# Fitting a minibinder to a NADAR family protein

The target is a NADAR family protein from a Bdellovibrionales bacterium.

Target sequence: MKFKGKRLFLVSLLCISTLVEAKGYPDHWWKVVDQKEAKWWEVLPQKAQPGEVVLSKRNELGLLSNFAATPFVLDGKRYASLEGFWQMMLYPESSNDQRINKKVQWKYTREQVAHMVAFEAKKAGDLAYNNMKILGINYVTYQGKKIIYKTSEKGDHYKLILRATLAKLEQNPKVQAVLMQTKGLRLVPDHVQPLDAPPSWKYHKIYMEIRDKDLLKQTL

The starting binder, 66 residues in three helices: DEFREFLEELLDFLEGGNIFEFLEEIIEWLEENGGDEDAEELIEAIEDFMRFLNELIEELQRLLRE

Co-folded model of the target and the binder:
Amino acid sequence: MKFKGKRLFLVSLLCISTLVEAKGYPDHWWKVVDQKEAKWWEVLPQKAQPGEVVLSKRNELGLLSNFAATPFVLDGKRYASLEGFWQMMLYPESSNDQRINKKVQWKYTREQVAHMVAFEAKKAGDLAYNNMKILGINYVTYQGKKIIYKTSEKGDHYKLILRATLAKLEQNPKVQAVLMQTKGLRLVPDHVQPLDAPPSWKYHKIYMEIRDKDLLKQTL
Amino acid sequence: DEFREFLEELLDFLEGGNIFEFLEEIIEWLEENGGDEDAEELIEAIEDFMRFLNELIEELQRLLRE
């Protein structure tokens, strides 16, 4: 009987760990998390395949999450996080906005959501999304422009998210440094995404494109 | 073919997230109104069920990609 599956698996795990150290990646990026301590939605660091790293919120790779408190300015306005930026676009933008309607109540203003981070911003987005479903609206707005989102192409929404991600990286040197330290690795989300998730939702791929195509240095 | 359509509908339902929101509301209610060993056991069972649903989503995505 040749290699038993358990022994081959153990040898492969040891080889991955050794290879990681030789390339200078921090060992704690693959630190095993006890499943009893995991959130039900969480993709844990140890689930990474060879050449992968999970963008866990349990370490500095969490700076690459939209949730992170990584403030940035885009088009003259300040945002507390990418999540806040993303979710605020669901909220009414002007006094004649079609989303201002007696059928729904807007718990927050667009400005309030722009300054949210993490699960607060996520919850604000969920409330807004429910309102949009009641109203039958499938667009967000930015600078008065209606943008259809959740499309399969890299359209205006994707391009806007890419621009905002570049602003986050340019204006937060710690985040930029973390991203560049991942060079050589395939980035994997710390949560399950829908199979047909739009390109704008695949933040891990956006970061890899920026990192691998050196897009930050092209801004000059 | 009919089986694949069922799996696609099941995946769409699970990825919609409403069942996770409902289960989290039950947990919140138990945390606010429960305080005994039975409430803690039920919370743990609900969290285990949500973890199972999340794993089911991953498996369905794998099957439907092929």

The site joins two largely loop-like stretches of the target, one around Trp40 with Lys47 nearby, the other from Val192 to Asp196. All structures here are modelled, and all effects on binding are predicted from them rather than measured. Each design edits the incumbent, the best binder so far.

## The starting contacts with both loops

Does predicted binding survive Arg51Tyr + Glu58Leu intact?

Prediction: Yes, it is about the same, and the incumbent stays. Tyr51 lies against target Gln35 and Trp40 as arginine does, but lacks its hydrogen bond to the Ala38 backbone. Leu58 keeps target Val192, adds Val43 and gives up a salt bridge to Lys47. Binder Glu55 takes over that bridge, which may help offset the losses.

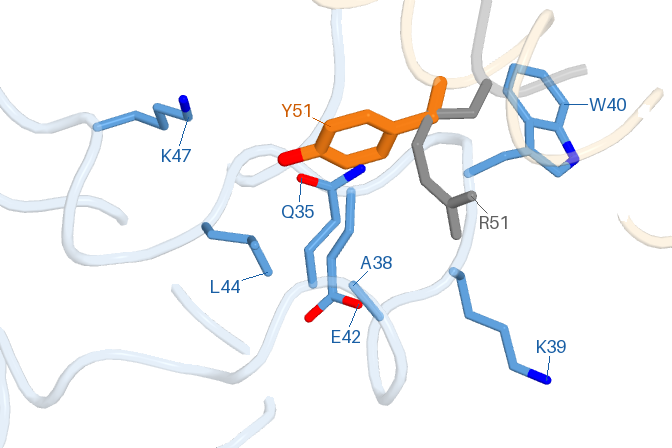
Arg51Tyr, with the old side chain gray, the new one orange, and target residues including Gln35, Ala38 and Trp40 blue. These views use one predicted model apiece and draw its polar contacts as dashes; only those that persist from model to model count as bonds in the text.

Does Glu15Tyr + Met50Ser make this a weaker binder in the model?

Prediction: Yes, far weaker. In the incumbent, Glu15 meets target Pro194 and hydrogen-bonds to the Leu195 backbone, while Met50 rests against target Trp40. The edits may disturb both loops at once, but the variant cannot be placed reliably, so its contacts are unknown.

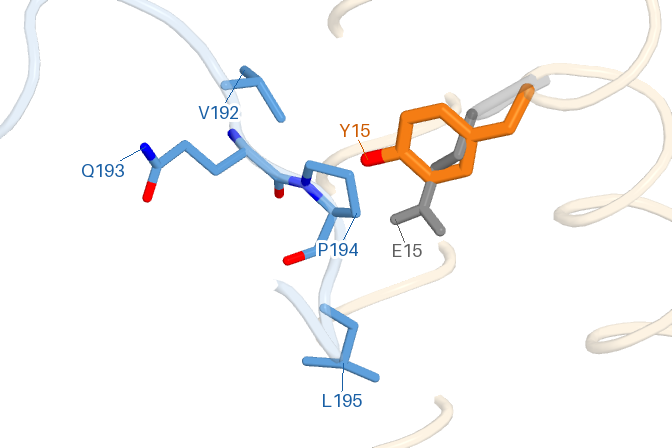
Glu15Tyr, overlaid on the incumbent's pose, near target Pro194 and Leu195.

Is Leu11Phe + Glu55Ser expected to gain affinity?

Prediction: No, it reduces affinity. Binder Leu11 sits against target Leu195, whereas Glu55 only grazes target Gln35. A rigid ring may fit poorly at position 11, though the variant's pose is too uncertain to show this.

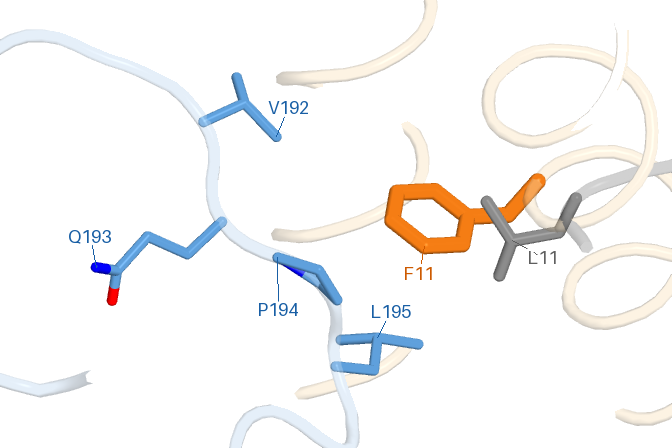
Leu11Phe beside target Val192 through Leu195.

Does modelled binding withstand Met50Asn + Asn54Asp + Glu58Lys?

Prediction: No, it weakens greatly, and no dependable pose emerges. The edits remove methionine from beside target Trp40, put a charge where Asn54 meets target Val192, and reverse the charge paired with target Lys47. Any of these could contribute.

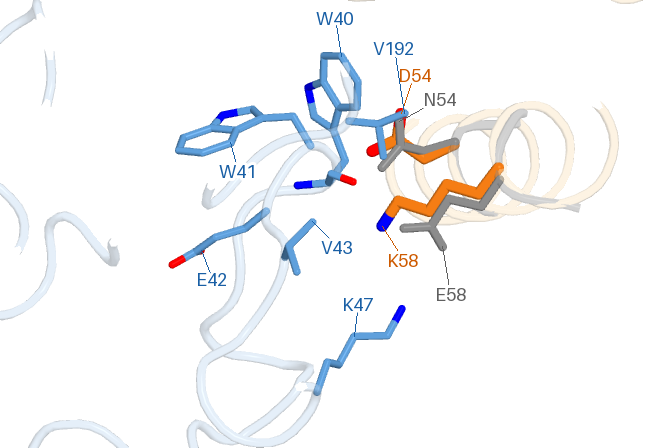
Glu58Lys and Asn54Asp, overlaid on the incumbent's pose, near target Trp40, Lys47 and Val192.

Is the binder predicted to be weaker with Glu24Val + Met50Trp + Arg51Ser?

Prediction: Yes, much weaker. All three original residues border target Trp40, Glu24 only marginally. Tryptophan may crowd that ring, and serine is probably too short to replace arginine's contacts, but the model settles on no arrangement that could confirm either idea.

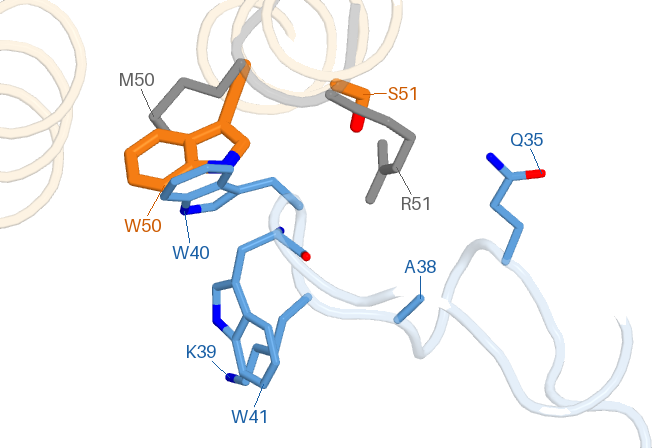
Arg51Ser and Met50Trp, overlaid on the incumbent's pose, near target Gln35, Ala38 and Trp40.

Does Glu47Lys + Arg51Tyr + Asn54Ala raise computed affinity?

Prediction: No, affinity falls sharply, and the binder's placement becomes uncertain. Tyr51 is tolerated in the first design, so suspicion leans toward trimming Asn54, which contacts target Val192, or reversing the charge of binder Glu47 at the fringe of target Trp40.

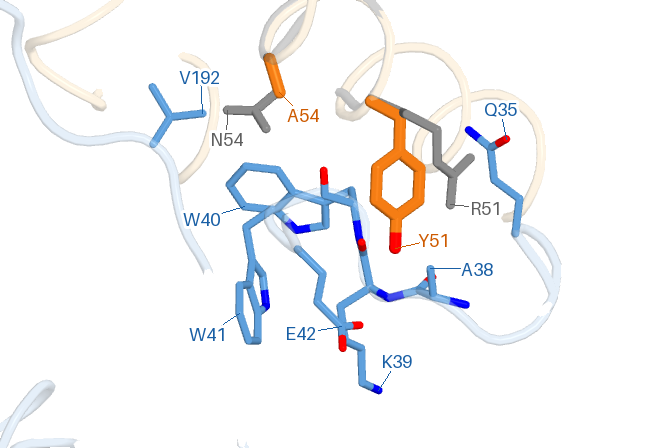
Arg51Tyr and Asn54Ala, overlaid on the incumbent's pose, near target Gln35, Trp40 and Val192.

## Around target Leu195

Does predicted binding hold up under Leu11Ile + Glu15Gln?

Prediction: Yes, and it improves, making this the incumbent. Ile11 preserves the contact with target Leu195. Gln15 keeps glutamate's contacts with target Pro194 and Leu195 and adds a hydrogen bond to the Gln193 backbone. Its neutral amide can donate as well as accept hydrogen bonds, and avoids repelling target Asp196. That plausibly explains the gain, although the edits are not tested separately. Binder Leu64 also comes to rest on target Leu195.

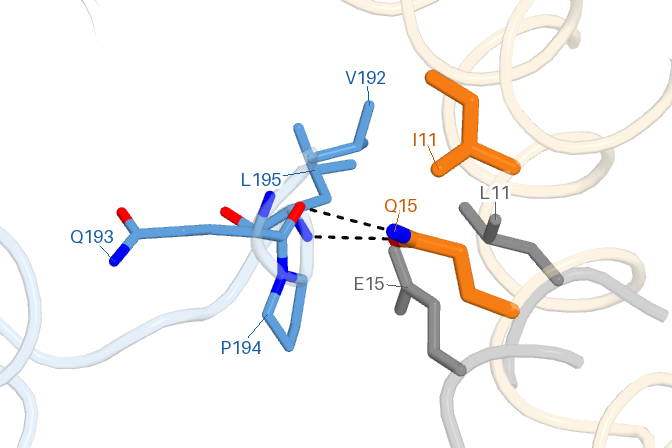
Glu15Gln and Leu11Ile beside target Gln193, Pro194 and Leu195.

Does Glu55Asp + Gln61Leu weaken modelled binding?

Prediction: It is stronger, in fact, and both edits carry forward. Asp55 forms a salt bridge with target Lys47, which Glu55 only brushes. Leu61 exchanges glutamine's hydrogen bond to the target Gln193 backbone for nonpolar contact with Leu195. Elsewhere, binder Ile57 meets target Val192 and binder Arg62 pairs with target Glu52, while binder Leu64 eases off Leu195. Hydrophobic burial and charge pairing may both help.

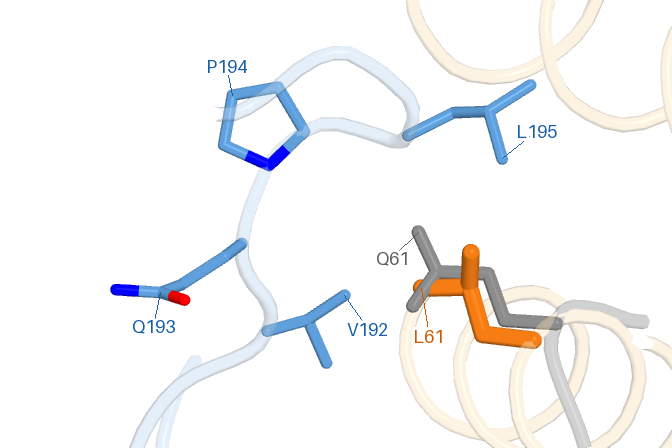
Gln61Leu beside target Gln193 and Leu195.

Is Gln15Glu + Ile57Val a predicted gain in affinity?

Prediction: No, it is a large loss. Glu15 loses glutamine's hydrogen bonds to the backbone of target Gln193 and Leu195 and scarcely reaches Pro194. The shorter Val57 only skims target Val192, and binder Ile11 leaves target Leu195, although Leu64 returns to it. The hold on this whole loop appears to loosen.

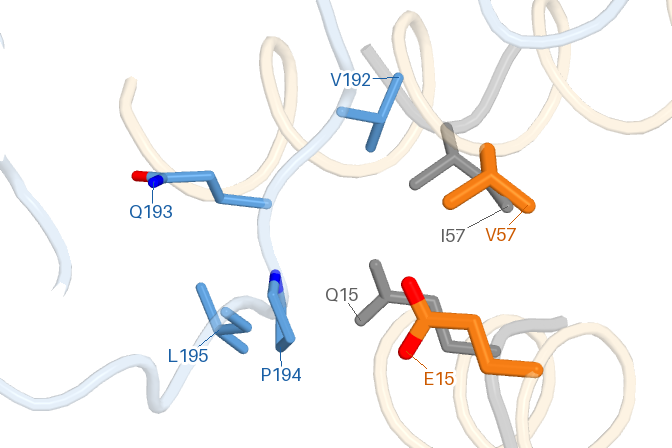
Gln15Glu and Ile57Val beside target Val192 through Leu195.

Does computed binding survive Glu8Arg + Asp12Arg + Glu47Asn + Ile57Val?

Prediction: Yes, and it improves, so this becomes the incumbent. Where Asp12 hardly reaches target Leu195, Arg12 lies along it and forms a salt bridge with Asp196. Arg8 retains contact with the same leucine. Long, positive side chains may suit a hydrophobic residue with an acidic neighbor. Binder Asn47 stays peripheral, while Glu24 now leans on and hydrogen-bonds to target Trp40. Val57 keeps its contact with target Val192 here, suggesting that Gln15Glu is the main liability in the previous design.

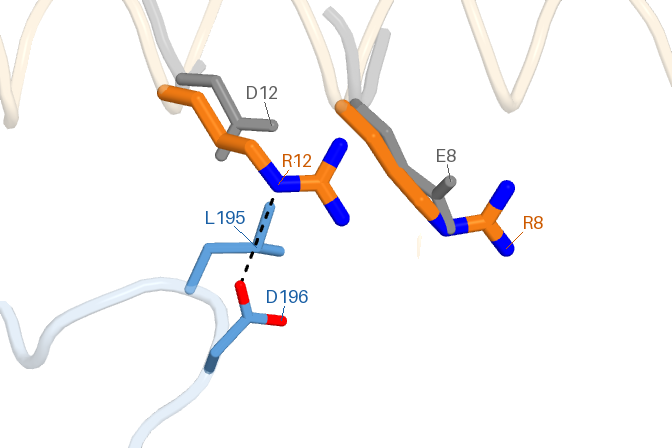
Asp12Arg and Glu8Arg beside target Leu195 and Asp196.

## Between target Trp40 and Val192

Would Phe20Leu + Glu24Asp + Arg51Leu + Asp55Ala be expected to weaken binding?

Prediction: Yes, severely. Leu20, Asp24 and Leu51 all still contact target Trp40. However, Leu51 cannot reproduce arginine's hydrogen bonds to the backbone of target Gln35 and Ala38, and Ala55 forfeits the bridge to target Lys47. Binder Arg62 also parts from target Glu52. Touching the tryptophan seems insufficient without the surrounding polar contacts.

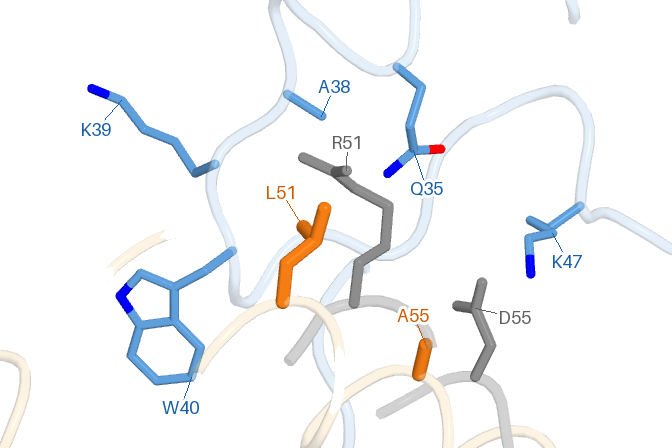
Arg51Leu and Asp55Ala beside target Gln35, Ala38, Trp40 and Lys47.

Does Gln15Ile + Asn54Trp + Leu64Trp increase modelled affinity?

Prediction: No, it drops steeply, leaving no trustworthy pose. In the incumbent, Gln15 and Asn54 both hydrogen-bond to the target backbone, the latter at Trp41, while Leu64 is marginal. Isoleucine's side chain cannot make such bonds, and tryptophan may be too large for Asn54's place between target Trp40 and Val192.

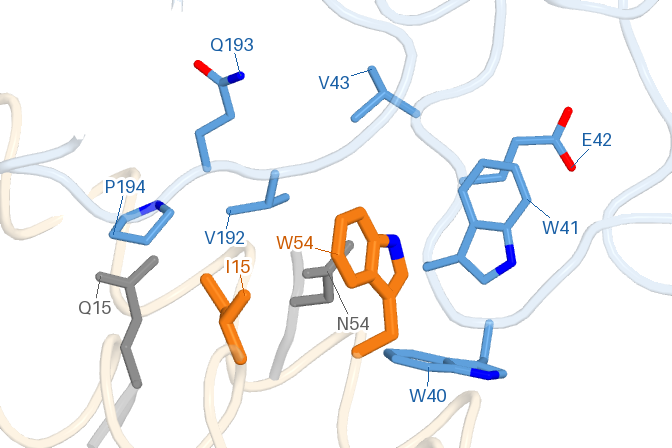
Asn54Trp and Gln15Ile, overlaid on the incumbent's pose, near target Trp40, Trp41, Val192 and Gln193.

Does predicted binding come through Ile27Val + Glu58Arg + Arg65Glu intact?

Prediction: Yes, and it strengthens, so all three edits are kept. Glu58 by now contacts only target Val192, whereas Arg58 also reaches Val43. Binder position 27 has no lasting target contact before or after, and Glu65 comes just within reach of target Lys205. Broader packing at position 58 is a plausible but unisolated cause, and the gain comes despite binder Arg12 losing its bridge to target Asp196.

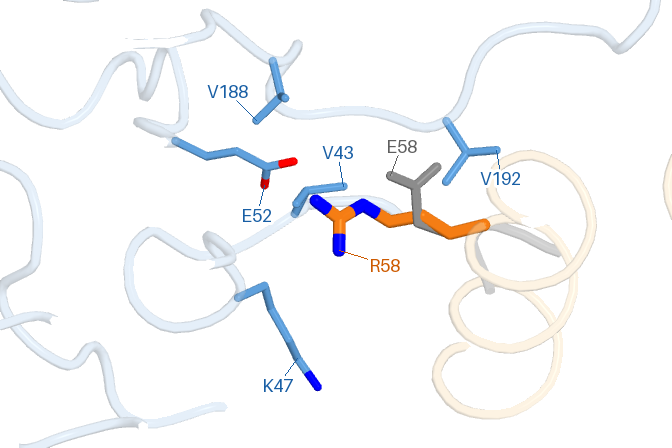
Glu58Arg among target Val43, Lys47, Glu52, Val188 and Val192.

Is Arg8Lys + Phe20Leu + Met50Ile + Asp55Ser computed to give a weaker binder?

Prediction: Yes, a far weaker one. Lys8 and Ile50 keep their respective contacts with target Leu195 and Trp40, but Leu20 loses the tryptophan and Ser55 loses target Lys47. Binder Asn54 also slips off target Val192. These losses apparently outweigh the return of Arg12's bridge to target Asp196.

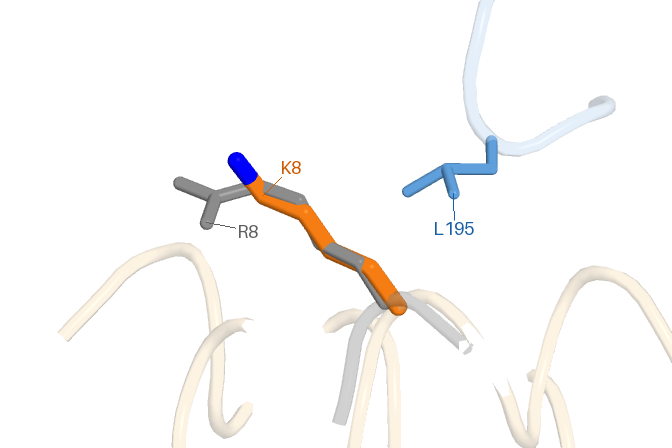
Arg8Lys beside target Leu195.

## Along the binder's first helix

Does Glu2Pro + Gly16Tyr bring a predicted gain in affinity?

Prediction: No, affinity is essentially unchanged, and the incumbent stays. Neither residue at position 2 engages the target. Unlike glycine, Tyr16 reaches target Pro194, Leu195 and Asp196, but perhaps too lightly to matter. Binder Asn54 loses its hydrogen bond to target Trp41 with no evident net cost.

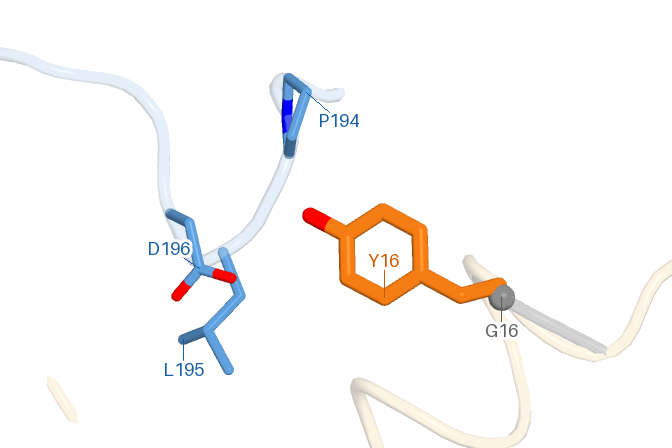
Gly16Tyr beside target Pro194, Leu195 and Asp196.

## The whole interface

The best design overall is predicted to bind far better than the start, with a confidently modelled interface. It carries Glu8Arg + Leu11Ile + Asp12Arg + Glu15Gln + Ile27Val + Glu47Asn + Glu55Asp + Ile57Val + Glu58Arg + Gln61Leu + Arg65Glu.

Final sequence: DEFREFLRELIRFLQGGNIFEFLEEIVEWLEENGGDEDAEELIEAINDFMRFLNDLVRELLRLLEE

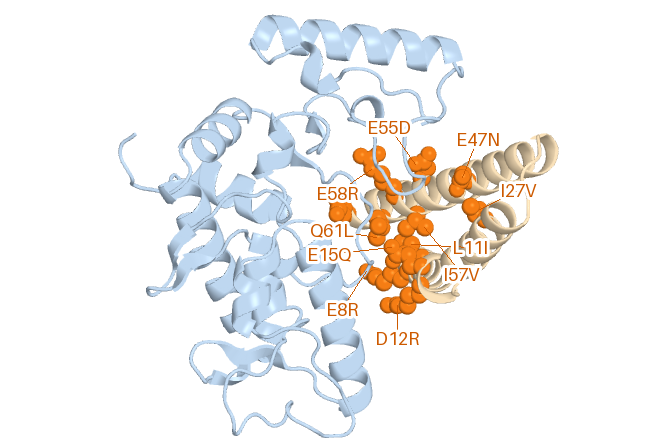
The final complex, with the target pale blue, the binder pale orange, and side chains that differ from the start as orange spheres.

At target Leu195, the predictions favor a cover of aliphatic surface, supplied by binder Ile11, Leu61 and the long side chains of Arg8 and Arg12. Beside it they favor a neutral amide, Gln15, that hydrogen-bonds to the loop's backbone.

At target Trp40, they favor keeping the binder's aromatic Phe20 and flexible Met50, together with polar partners: Glu24 for the tryptophan itself, and Arg51 and the compact Asn54 for nearby backbone. Further along the third helix, Asp55 and Arg62 complement target Lys47 and Glu52, while the long Arg58 spans target Val43 and Val192.

The predictions argue against an acid or a large hydrophobic residue at binder position 15, against replacing Phe20, Met50 or Asn54, and against shortening Arg51 to serine or leucine or removing the acid at position 55. Because every design combines edits, these preferences are inferences from groups of changes.